The target was a MoaD/ThiS family protein from Betaproteobacteria.

Target sequence: MRRSPWRIAYTTKPADTAVPARHPSMAHIFFAASIQRHIATPEREVDARTLGEALEAVFAAQPRLRGYILDDQGALRKHLAVFVDGQPVRDRQHLSDALGENSRVYVIQALTGG

Starting nanobody, numbered sequentially along the chain: AVQLQASGGGFVQPGGSLRLSCAASGFTLSGYYVGWFRQAPGKEREFVSAISPLGAYTYYADSVKGRFTISRDNSKNTVYLQMNSLRAEDTATYYCAARDPAVSRRESSYQYWGQGTQVTVSS

Computed backbone of the complex, before any changes:
Amino acid sequence: MRRSPWRIAYTTKPADTAVPARHPSMAHIFFAASIQRHIATPEREVDARTLGEALEAVFAAQPRLRGYILDDQGALRKHLAVFVDGQPVRDRQHLSDALGENSRVYVIQALTGG
Amino acid sequence: AVQLQASGGGFVQPGGSLRLSCAASGFTLSGYYVGWFRQAPGKEREFVSAISPLGAYTYYADSVKGRFTISRDNSKNTVYLQMNSLRAEDTATYYCAARDPAVSRRESSYQYWGQGTQVTVSS
């Protein structure tokens, strides 16, 4: 059996029953209350290396959320502010922002009126 | 019962093509990464390709890039590996496996494995 360190290299071994500690990029995704009024979106913990991977895992669990977050081109909708570890997301179109260990992602509605 | 089933293997000449299928029963694949792995006799199993839960991200080992294409059809609960320009070195038993990204924090990456399907590339 081999394990997959696929976040770094695509060479893997499937796991035997042994379970060594793995330190993946587990992202914590938080949605502001304004978004939660449309769809219940509890905070989630996902093993992802980029913002795009993290959001896709969330959308797989809650498909209706995708339309509230992404436009038809797969980019973040303009009215959203997204922060990765306290910094505004850099790549709104391809969501390539890297996530580290215990990264915190906040998805909030950008300024409303004034 | 949770099961993955890999199929579509066979004998093919070099330069030929095959399409492998990985179908799930007992659970829905759309929440899972699905990976293809292969093992030739006397060798360690190696990663071939993987696809993210909704198909937005695909991953390939360097040895298969440009020749193999992974895809998924979540409405059929199935993942495919299209293998083109096959070479003798691609001869192996191919396995598919699924990983739940929400529970991989402390565990191995892939928790569900299919039975293998044999691919033999020979003139």
């Amino acid at each position: 059996m081999r394990r997959s360190p696929w976040r770094i290299a695509y060479t893997t071994k499937p796991a035997d029953t042994a379970v060594p500690a793995r330190h993946p990029s587990m992202a914590h995704i938080f949605f502001a209350a304004s978004i939660q009024r449309h769809i219940a979106t509890p905070e989630r913990e996902v093993d992802a290396r980029t913002l795009g991977e993290a959001l896709e895992a969330v959308f797989a669990a809650q498909p209706r959320l995708r339309g509230y977050i992404l436009d038809d081109q797969g980019a973040l909708r303009k009215h959203l502010a997204v922060f990765v570890d306290g910094q505004p997301v850099r790549d709104r179109q391809h969501l390539s922002d890297a996530l580290g260990e215990n990264s915190r992602v906040y998805v909030i509605q950008a300024l409303t009126g004034g | 019962a949770v099961q993955l089933q890999a199929s579509g293997g066979g004998f093919v000449q070099p330069g030929g093509s095959l399409r492998l299928s990985c179908a799930a029963s007992g659970f829905t694949l759309s929440g899972y990464y699905v990976g293809w792995f292969r093992q030739a006799p006397g060798k360690e199993r190696e990663f071939v390709s993987a696809i993210s839960p909704l198909g937005a991200y695909t991953y390939y080992a360097d040895s298969v890039k440009g020749r193999f294409t992974i895809s998924r059809d979540n409405s059929k609960n199935t993942v495919y590996l299209q293998m083109n320009s096959l070479r003798a070195e691609d001869t192996a038993t191919y396995y598919c496996a699924a990983r739940d990204p929400a529970v991989s924090r402390r565990e191995s990456s892939y928790q569900y494995w299919g039975q293998g399907t044999q691919v033999t590339v020979s003139s």

All structures were predicted, and the binding outcomes were computed from them rather than measured.

## Mutant 1: E107I

Applied to the starting design, E107I was predicted to favor binding, and this mutant became the incumbent. Glu107 in CDR3 had only grazed target Arg22, and the isoleucine made no stable contact. The binder shifted, however: its Tyr33 gained a hydrogen bond and packing with target Glu53, its Tyr59 settled against target Arg49, and its Arg99 lost a salt bridge to target Asp47. The benefit therefore appeared indirect.

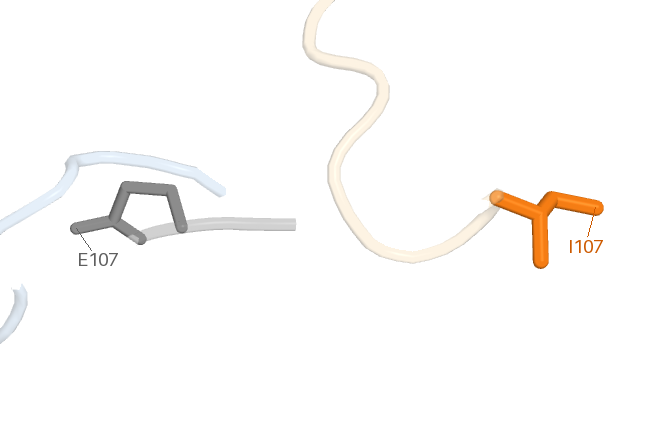
E107I, with the old side chain gray and the new one orange; target residues, blue in close-ups, are too distant to appear here. In every panel, a dashed line is a polar contact in that particular model; the discussion ignores those that don't recur across predictions.

## Mutant 2: A102F

A102F was predicted to be beneficial for binding relative to the incumbent, and was carried forward. Ala102 in CDR3 had scarcely reached the target, whereas phenylalanine packed against target Arg44, Val46, Ala57, Val58 and Ala61. Covering this largely hydrophobic patch between strand and helix apparently outweighed the loss of a backbone hydrogen bond between binder Pro101 and target Asp47. Binder Pro53 also gained contact with target Ala60.

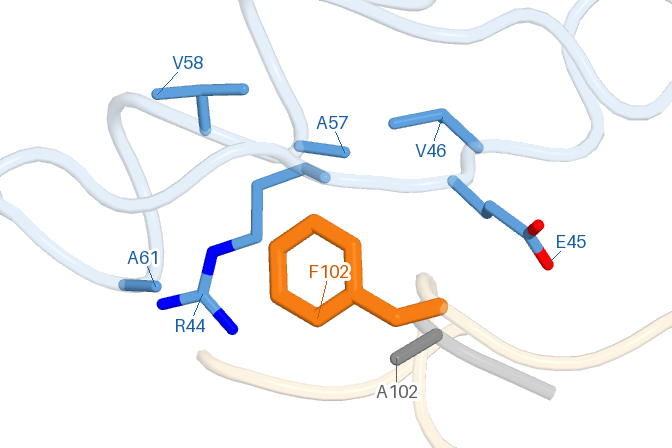
A102F with target Arg44, Glu45, Val46, Ala57, Val58 and Ala61.

## Mutant 3: L54S

Swapping in L54S left a much weaker predicted binder, and the incumbent stood. Leu54 in CDR2 had rested on target Glu56 and Ala60 and hydrogen-bonded to that glutamate through its backbone. Serine kept only a marginal contact, and binder Gly55, Ala56 and Tyr57 each lost a hydrogen bond. The leucine's nonpolar bulk probably held the loop against the target helix.

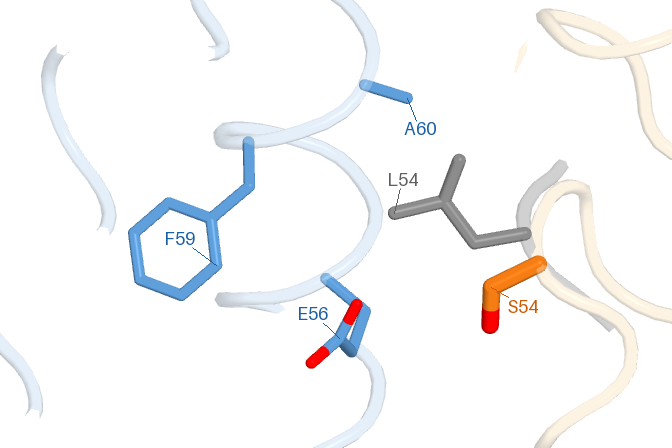
L54S with target Glu56, Phe59 and Ala60.

## Mutant 4: P53I, Y57Q, R105I

For P53I, Y57Q and R105I together, predicted binding fell sharply, and none was kept. In CDR2, Pro53 had contacted target Ala60, while Tyr57 had lain along target Gly52, Glu53 and Glu56. Arg105 in CDR3 had formed a salt bridge and a backbone hydrogen bond with target Asp47. The mutant could not be placed reliably on the target, and the loss could not be assigned to any one mutation.

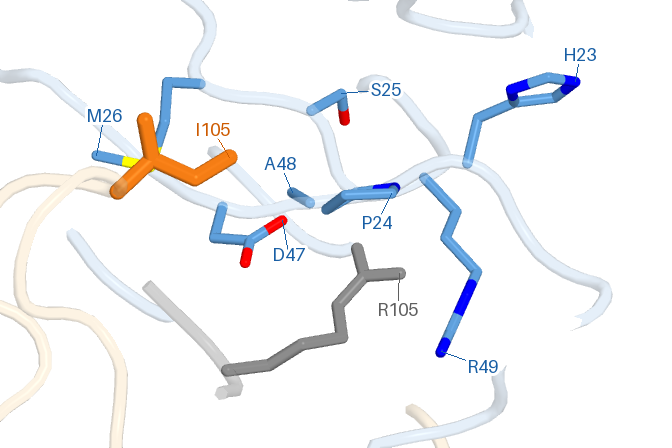
R105I overlaid on the incumbent's pose, with target residues including Asp47 and Arg49.

## Mutant 5: A56G, T58F, V103K

Relative to the incumbent, A56G, T58F and V103K made the nanobody a better predicted binder, and all three were adopted. In CDR2, Gly56 preserved the alanine's backbone hydrogen bond to target Glu56, although neighboring Gly55 lost its own. Phe58 packed against target Trp6, where threonine had lacked a stable partner. Lys103 in CDR3, like the valine, only brushed target Met26 and Asp47. The aromatic pairing was a plausible source of the gain, but it was not tested alone.

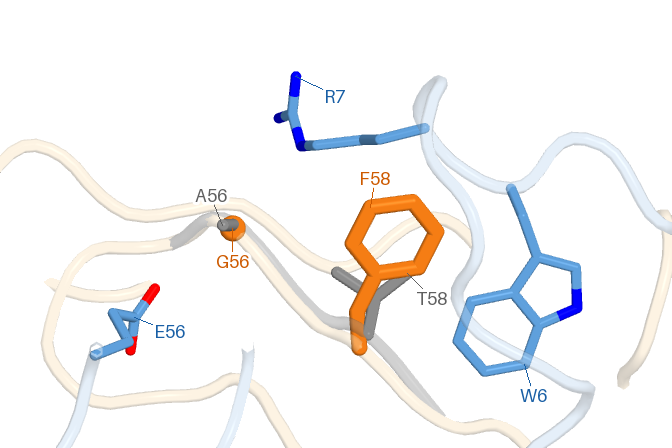
A56G and T58F with target Trp6, Arg7 and Glu56.

## Mutant 6: Y33R

Applied to the incumbent, Y33R strongly disfavored predicted binding and was discarded. Tyr33 in CDR1 had both packed against and hydrogen-bonded to target Glu53. Arginine formed a salt bridge with that glutamate, and binder Arg99 regained its bridge to target Asp47, but the new charge lay close to target Arg49. Repulsion and the lost ring packing may have cost more than the ion pairs returned.

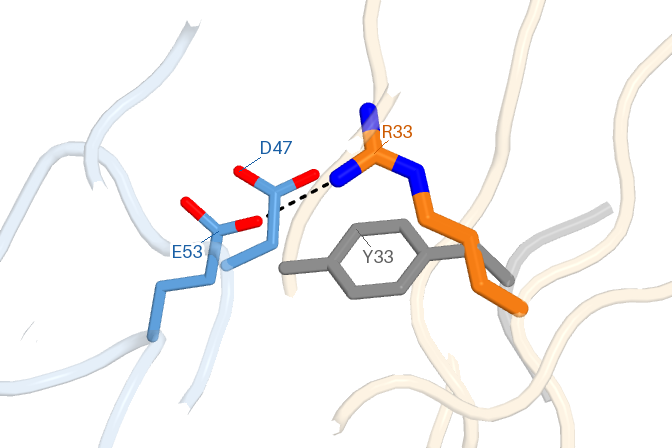
Y33R with target Asp47 and Glu53.

## Mutant 7: Y59I, R106K, I107V

The combination of Y59I, R106K and I107V was predicted to be detrimental to binding, so the incumbent remained. Tyr59 in CDR2 had leaned on target Arg49 and Glu53 and hydrogen-bonded to the latter, whereas isoleucine held no lasting contact. In CDR3, Lys106 reached target Asp16 and Val107 skimmed target Tyr10. Losing the tyrosine seemed the likeliest cause, though this mutant did not separate the three changes.

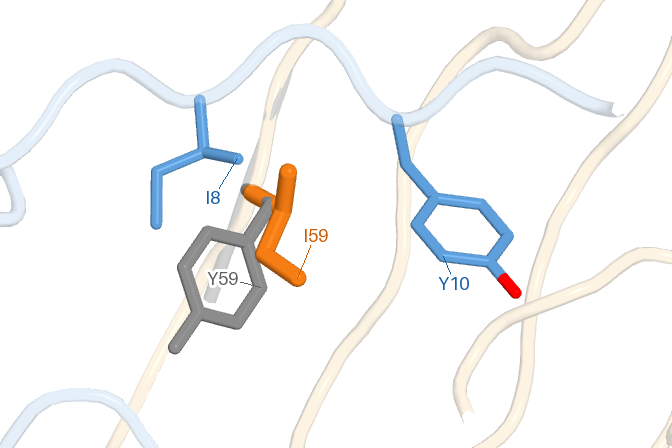
Y59I with target Ile8 and Tyr10.

## Mutant 8: G56S

Swapping in G56S left an about equally good predicted binder, and glycine was retained. Serine kept this CDR2 position's backbone hydrogen bond to target Glu56 and added another through its side chain, while binder Gly55 regained its bond to the same residue. The extra bonds brought no clear advantage, perhaps because they merely replaced bonds to water.

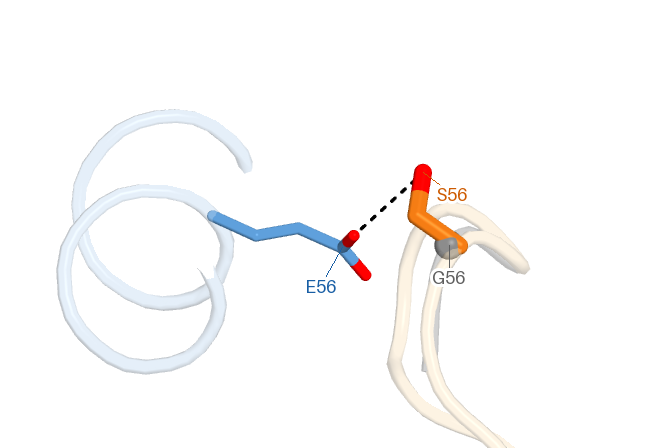
G56S with target Glu56.

## Mutant 9: R106M

For R106M, binding was expected to hold roughly level, and the incumbent was unchanged. Arg106 in CDR3 had made only glancing contact with target Ala21 and His23. In the shifted pose, both the methionine and binder Ser104 lay against target Pro24, suggesting that packing on this target loop was worth little.

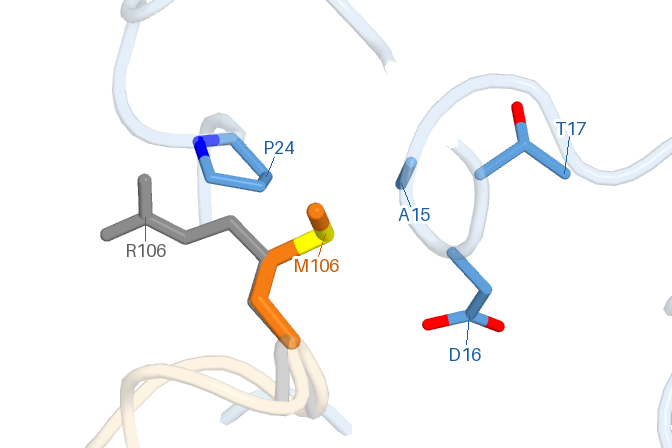
R106M with target Ala15, Asp16, Thr17 and Pro24.

## Mutant 10: L54I, G55W, R106L

Relative to the incumbent, L54I, G55W and R106L made a far poorer predicted binder and were dropped. Leu54 in CDR2 had packed against target Glu56, Phe59 and Ala60, while binder Gly55 and Arg106 had hardly engaged the target. No reliable pose emerged to explain the loss. A branch close to the backbone at position 54 or a bulky ring at 55 could have distorted CDR2, but neither was isolated.

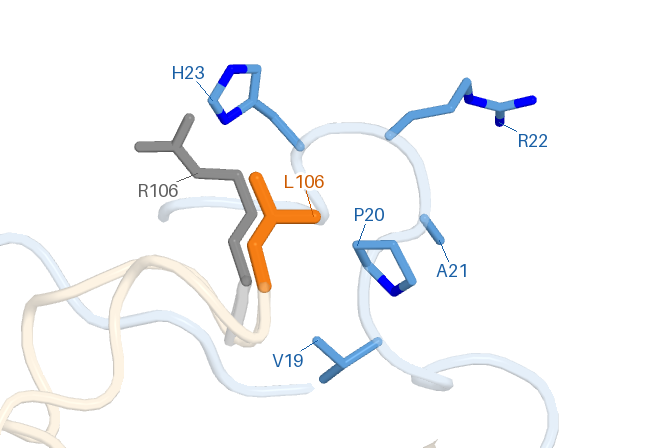
R106L overlaid on the incumbent's pose, with target Val19 through His23.

## Mutant 11: F102A

Applied to the incumbent, the reversion F102A disfavored predicted binding and was not kept. Alanine gave up the ring's packing around target Val46, Ala57 and Val58, leaving faint contacts with target Met26 and Glu45. The backbone hydrogen bond between binder Pro101 and target Asp47 returned without making up the difference, in agreement with mutant 2.

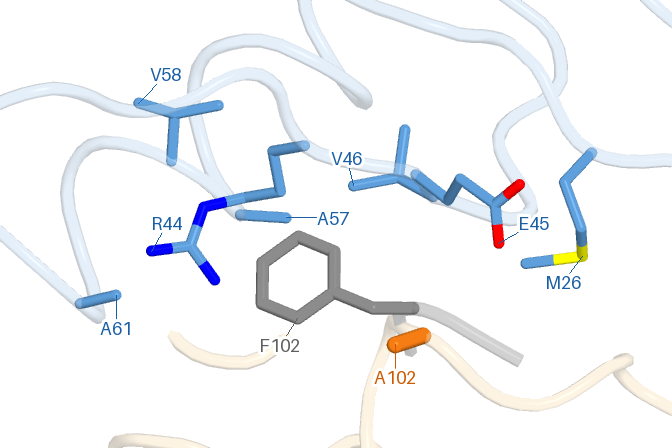
F102A with target residues including Arg44, Val46, Ala57, Val58 and Ala61.

## Mutant 12: P101W

P101W was predicted to be highly detrimental to binding relative to the incumbent, and proline stayed. Pro101 in CDR3 had lightly touched target Val46, Asp47 and Ala57, and the tryptophan mutant yielded no dependable pose. There may have been too little room for the indole, or the loop may have needed proline's rigidity to present the adjacent Phe102.

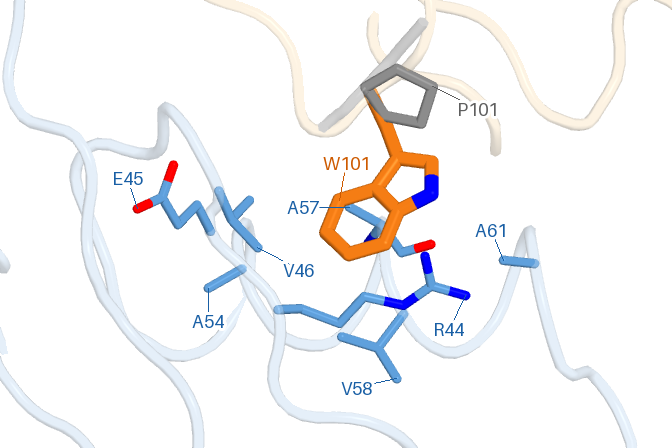
P101W overlaid on the incumbent's pose, with target residues including Val46, Ala54 and Ala57.

## Mutant 13: Y59L

Swapping in Y59L left a weaker predicted binder, which was set aside. Like isoleucine in mutant 7, leucine lost the packing with target Arg49 and Glu53 along with the hydrogen bond. This single mutation suggested that hydrophobicity was insufficient at this CDR2 position, where the charged surface suited tyrosine's longer reach and hydroxyl.

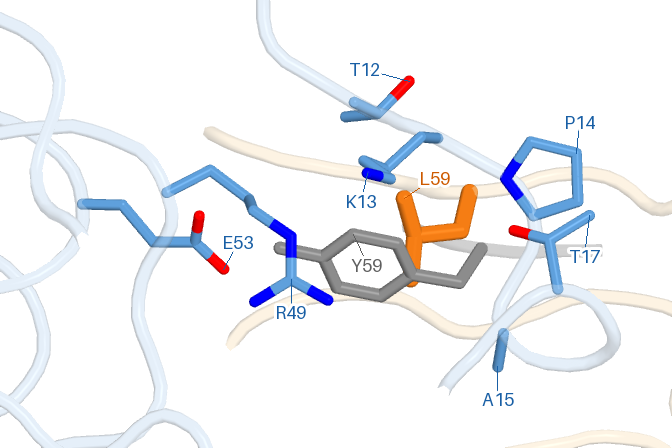
Y59L with target residues including Pro14, Arg49 and Glu53.

## Mutant 14: G55N, P101M, R106N

For G55N, P101M and R106N, expected binding fell steeply, and the incumbent stood. All three original residues, one in CDR2 and two in CDR3, had made only slight contacts, and the mutant had no trustworthy pose, so the contacts did not explain the result. Replacing glycine and proline, with their distinctive backbone preferences, may have reshaped the loops.

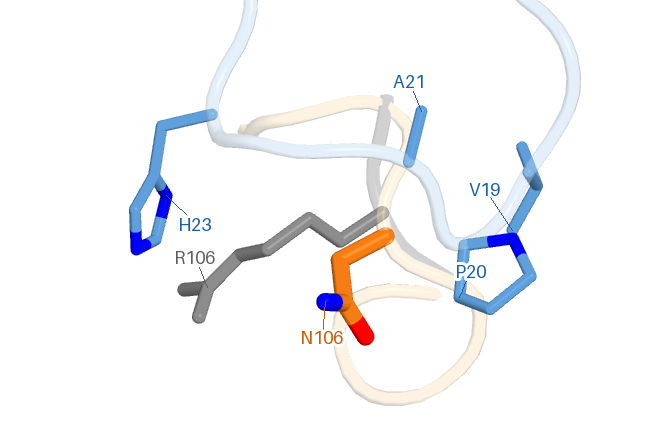
R106N overlaid on the incumbent's pose, with target Val19, Pro20, Ala21 and His23.

## Mutant 15: F102D

Relative to the incumbent, F102D made the nanobody a much poorer predicted binder and was rejected. Aspartate lost the ring's hydrophobic packing and only grazed target Met26 and Glu45, while binder Pro101 recovered its bond to target Asp47. The contacts resembled those of F102A, so the larger penalty probably reflected a negative charge near both a nonpolar patch and acidic target residues.

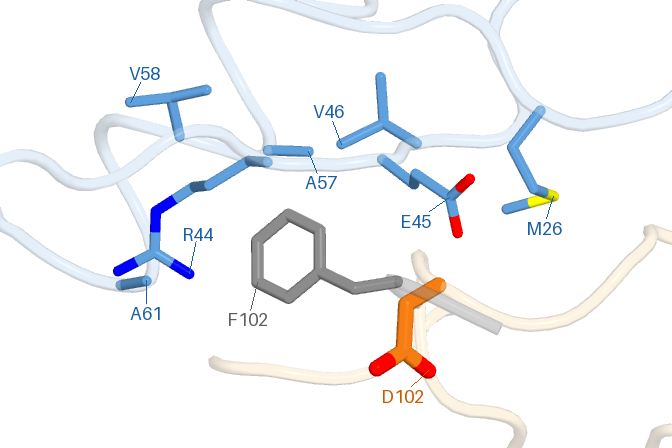
F102D with target residues including Glu45, Val46, Ala57 and Val58.

## Mutant 16: F58T, F102A, K103V

Applied to the incumbent, the reversions F58T, F102A and K103V disfavored predicted binding and were not adopted. Thr58 in CDR2 lost contact with target Trp6, Ala102 in CDR3 vacated the hydrophobic patch, and position 103 remained peripheral. Restored backbone hydrogen bonds at binder Gly55 and Pro101 did not compensate. Because F102A alone had caused a comparable decline, the contribution of Phe58 remained uncertain.

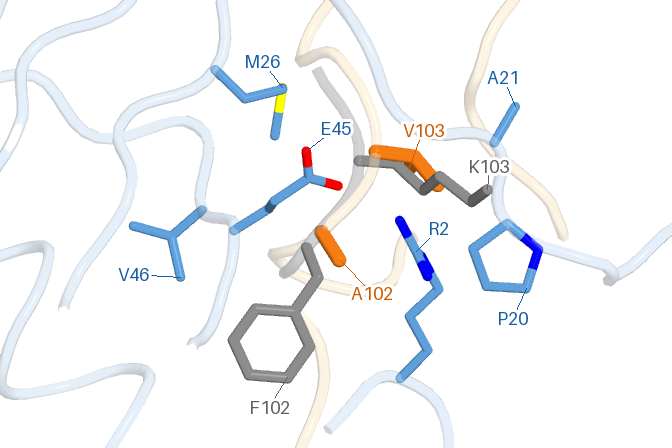
F102A and K103V with target residues including Met26, Glu45 and Val46.

## Final design and target preferences

The best design was mutant 5, which carried A56G, T58F, A102F, V103K and E107I. It was predicted to bind far better than the starting nanobody, and its interface was modelled with moderate confidence.

Final sequence: AVQLQASGGGFVQPGGSLRLSCAASGFTLSGYYVGWFRQAPGKEREFVSAISPLGGYFYYADSVKGRFTISRDNSKNTVYLQMNSLRAEDTATYYCAARDPFKSRRISSYQYWGQGTQVTVSS

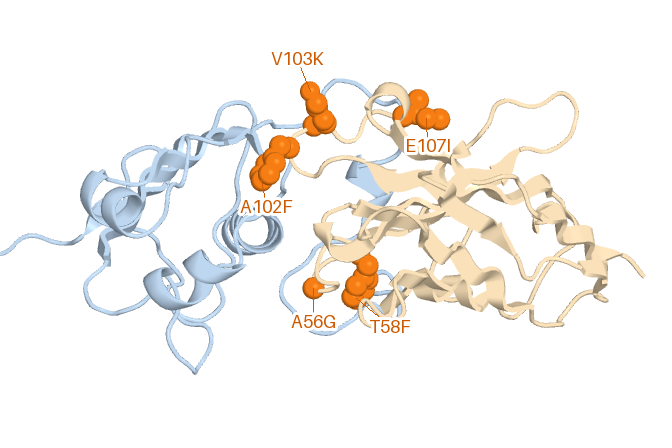
The final complex, with the target pale blue, the binder pale orange and side chains that differ from the start as orange spheres.

The predictions favored two hydrophobic anchors on the binder: leucine at position 54 against target Glu56, Phe59 and Ala60, and phenylalanine at 102 on the patch around target Val46, Ala57, Val58 and Ala61. They also favored neutral hydrogen-bond donors for the target's helical glutamates, with binder tyrosines 33, 57 and 59 around Glu53, and binder Ser52 and the CDR2 backbone engaging Glu56. Binder Arg105 paired with target Asp47, and binder Phe58 with target Trp6, although neither was tested alone.

The predictions disfavored small or polar residues at the anchors, especially serine at 54 and aspartate at 102, as well as arginine at 33 near target Arg49 and aliphatic residues at 59. Binder Gly55 and Pro101 appeared best left alone, since every mutant that enlarged them fared badly, though Gly55 was changed only in combination. Serine at 56 and methionine at 106 were tolerated, but their added contacts gave no clear gain in predicted binding.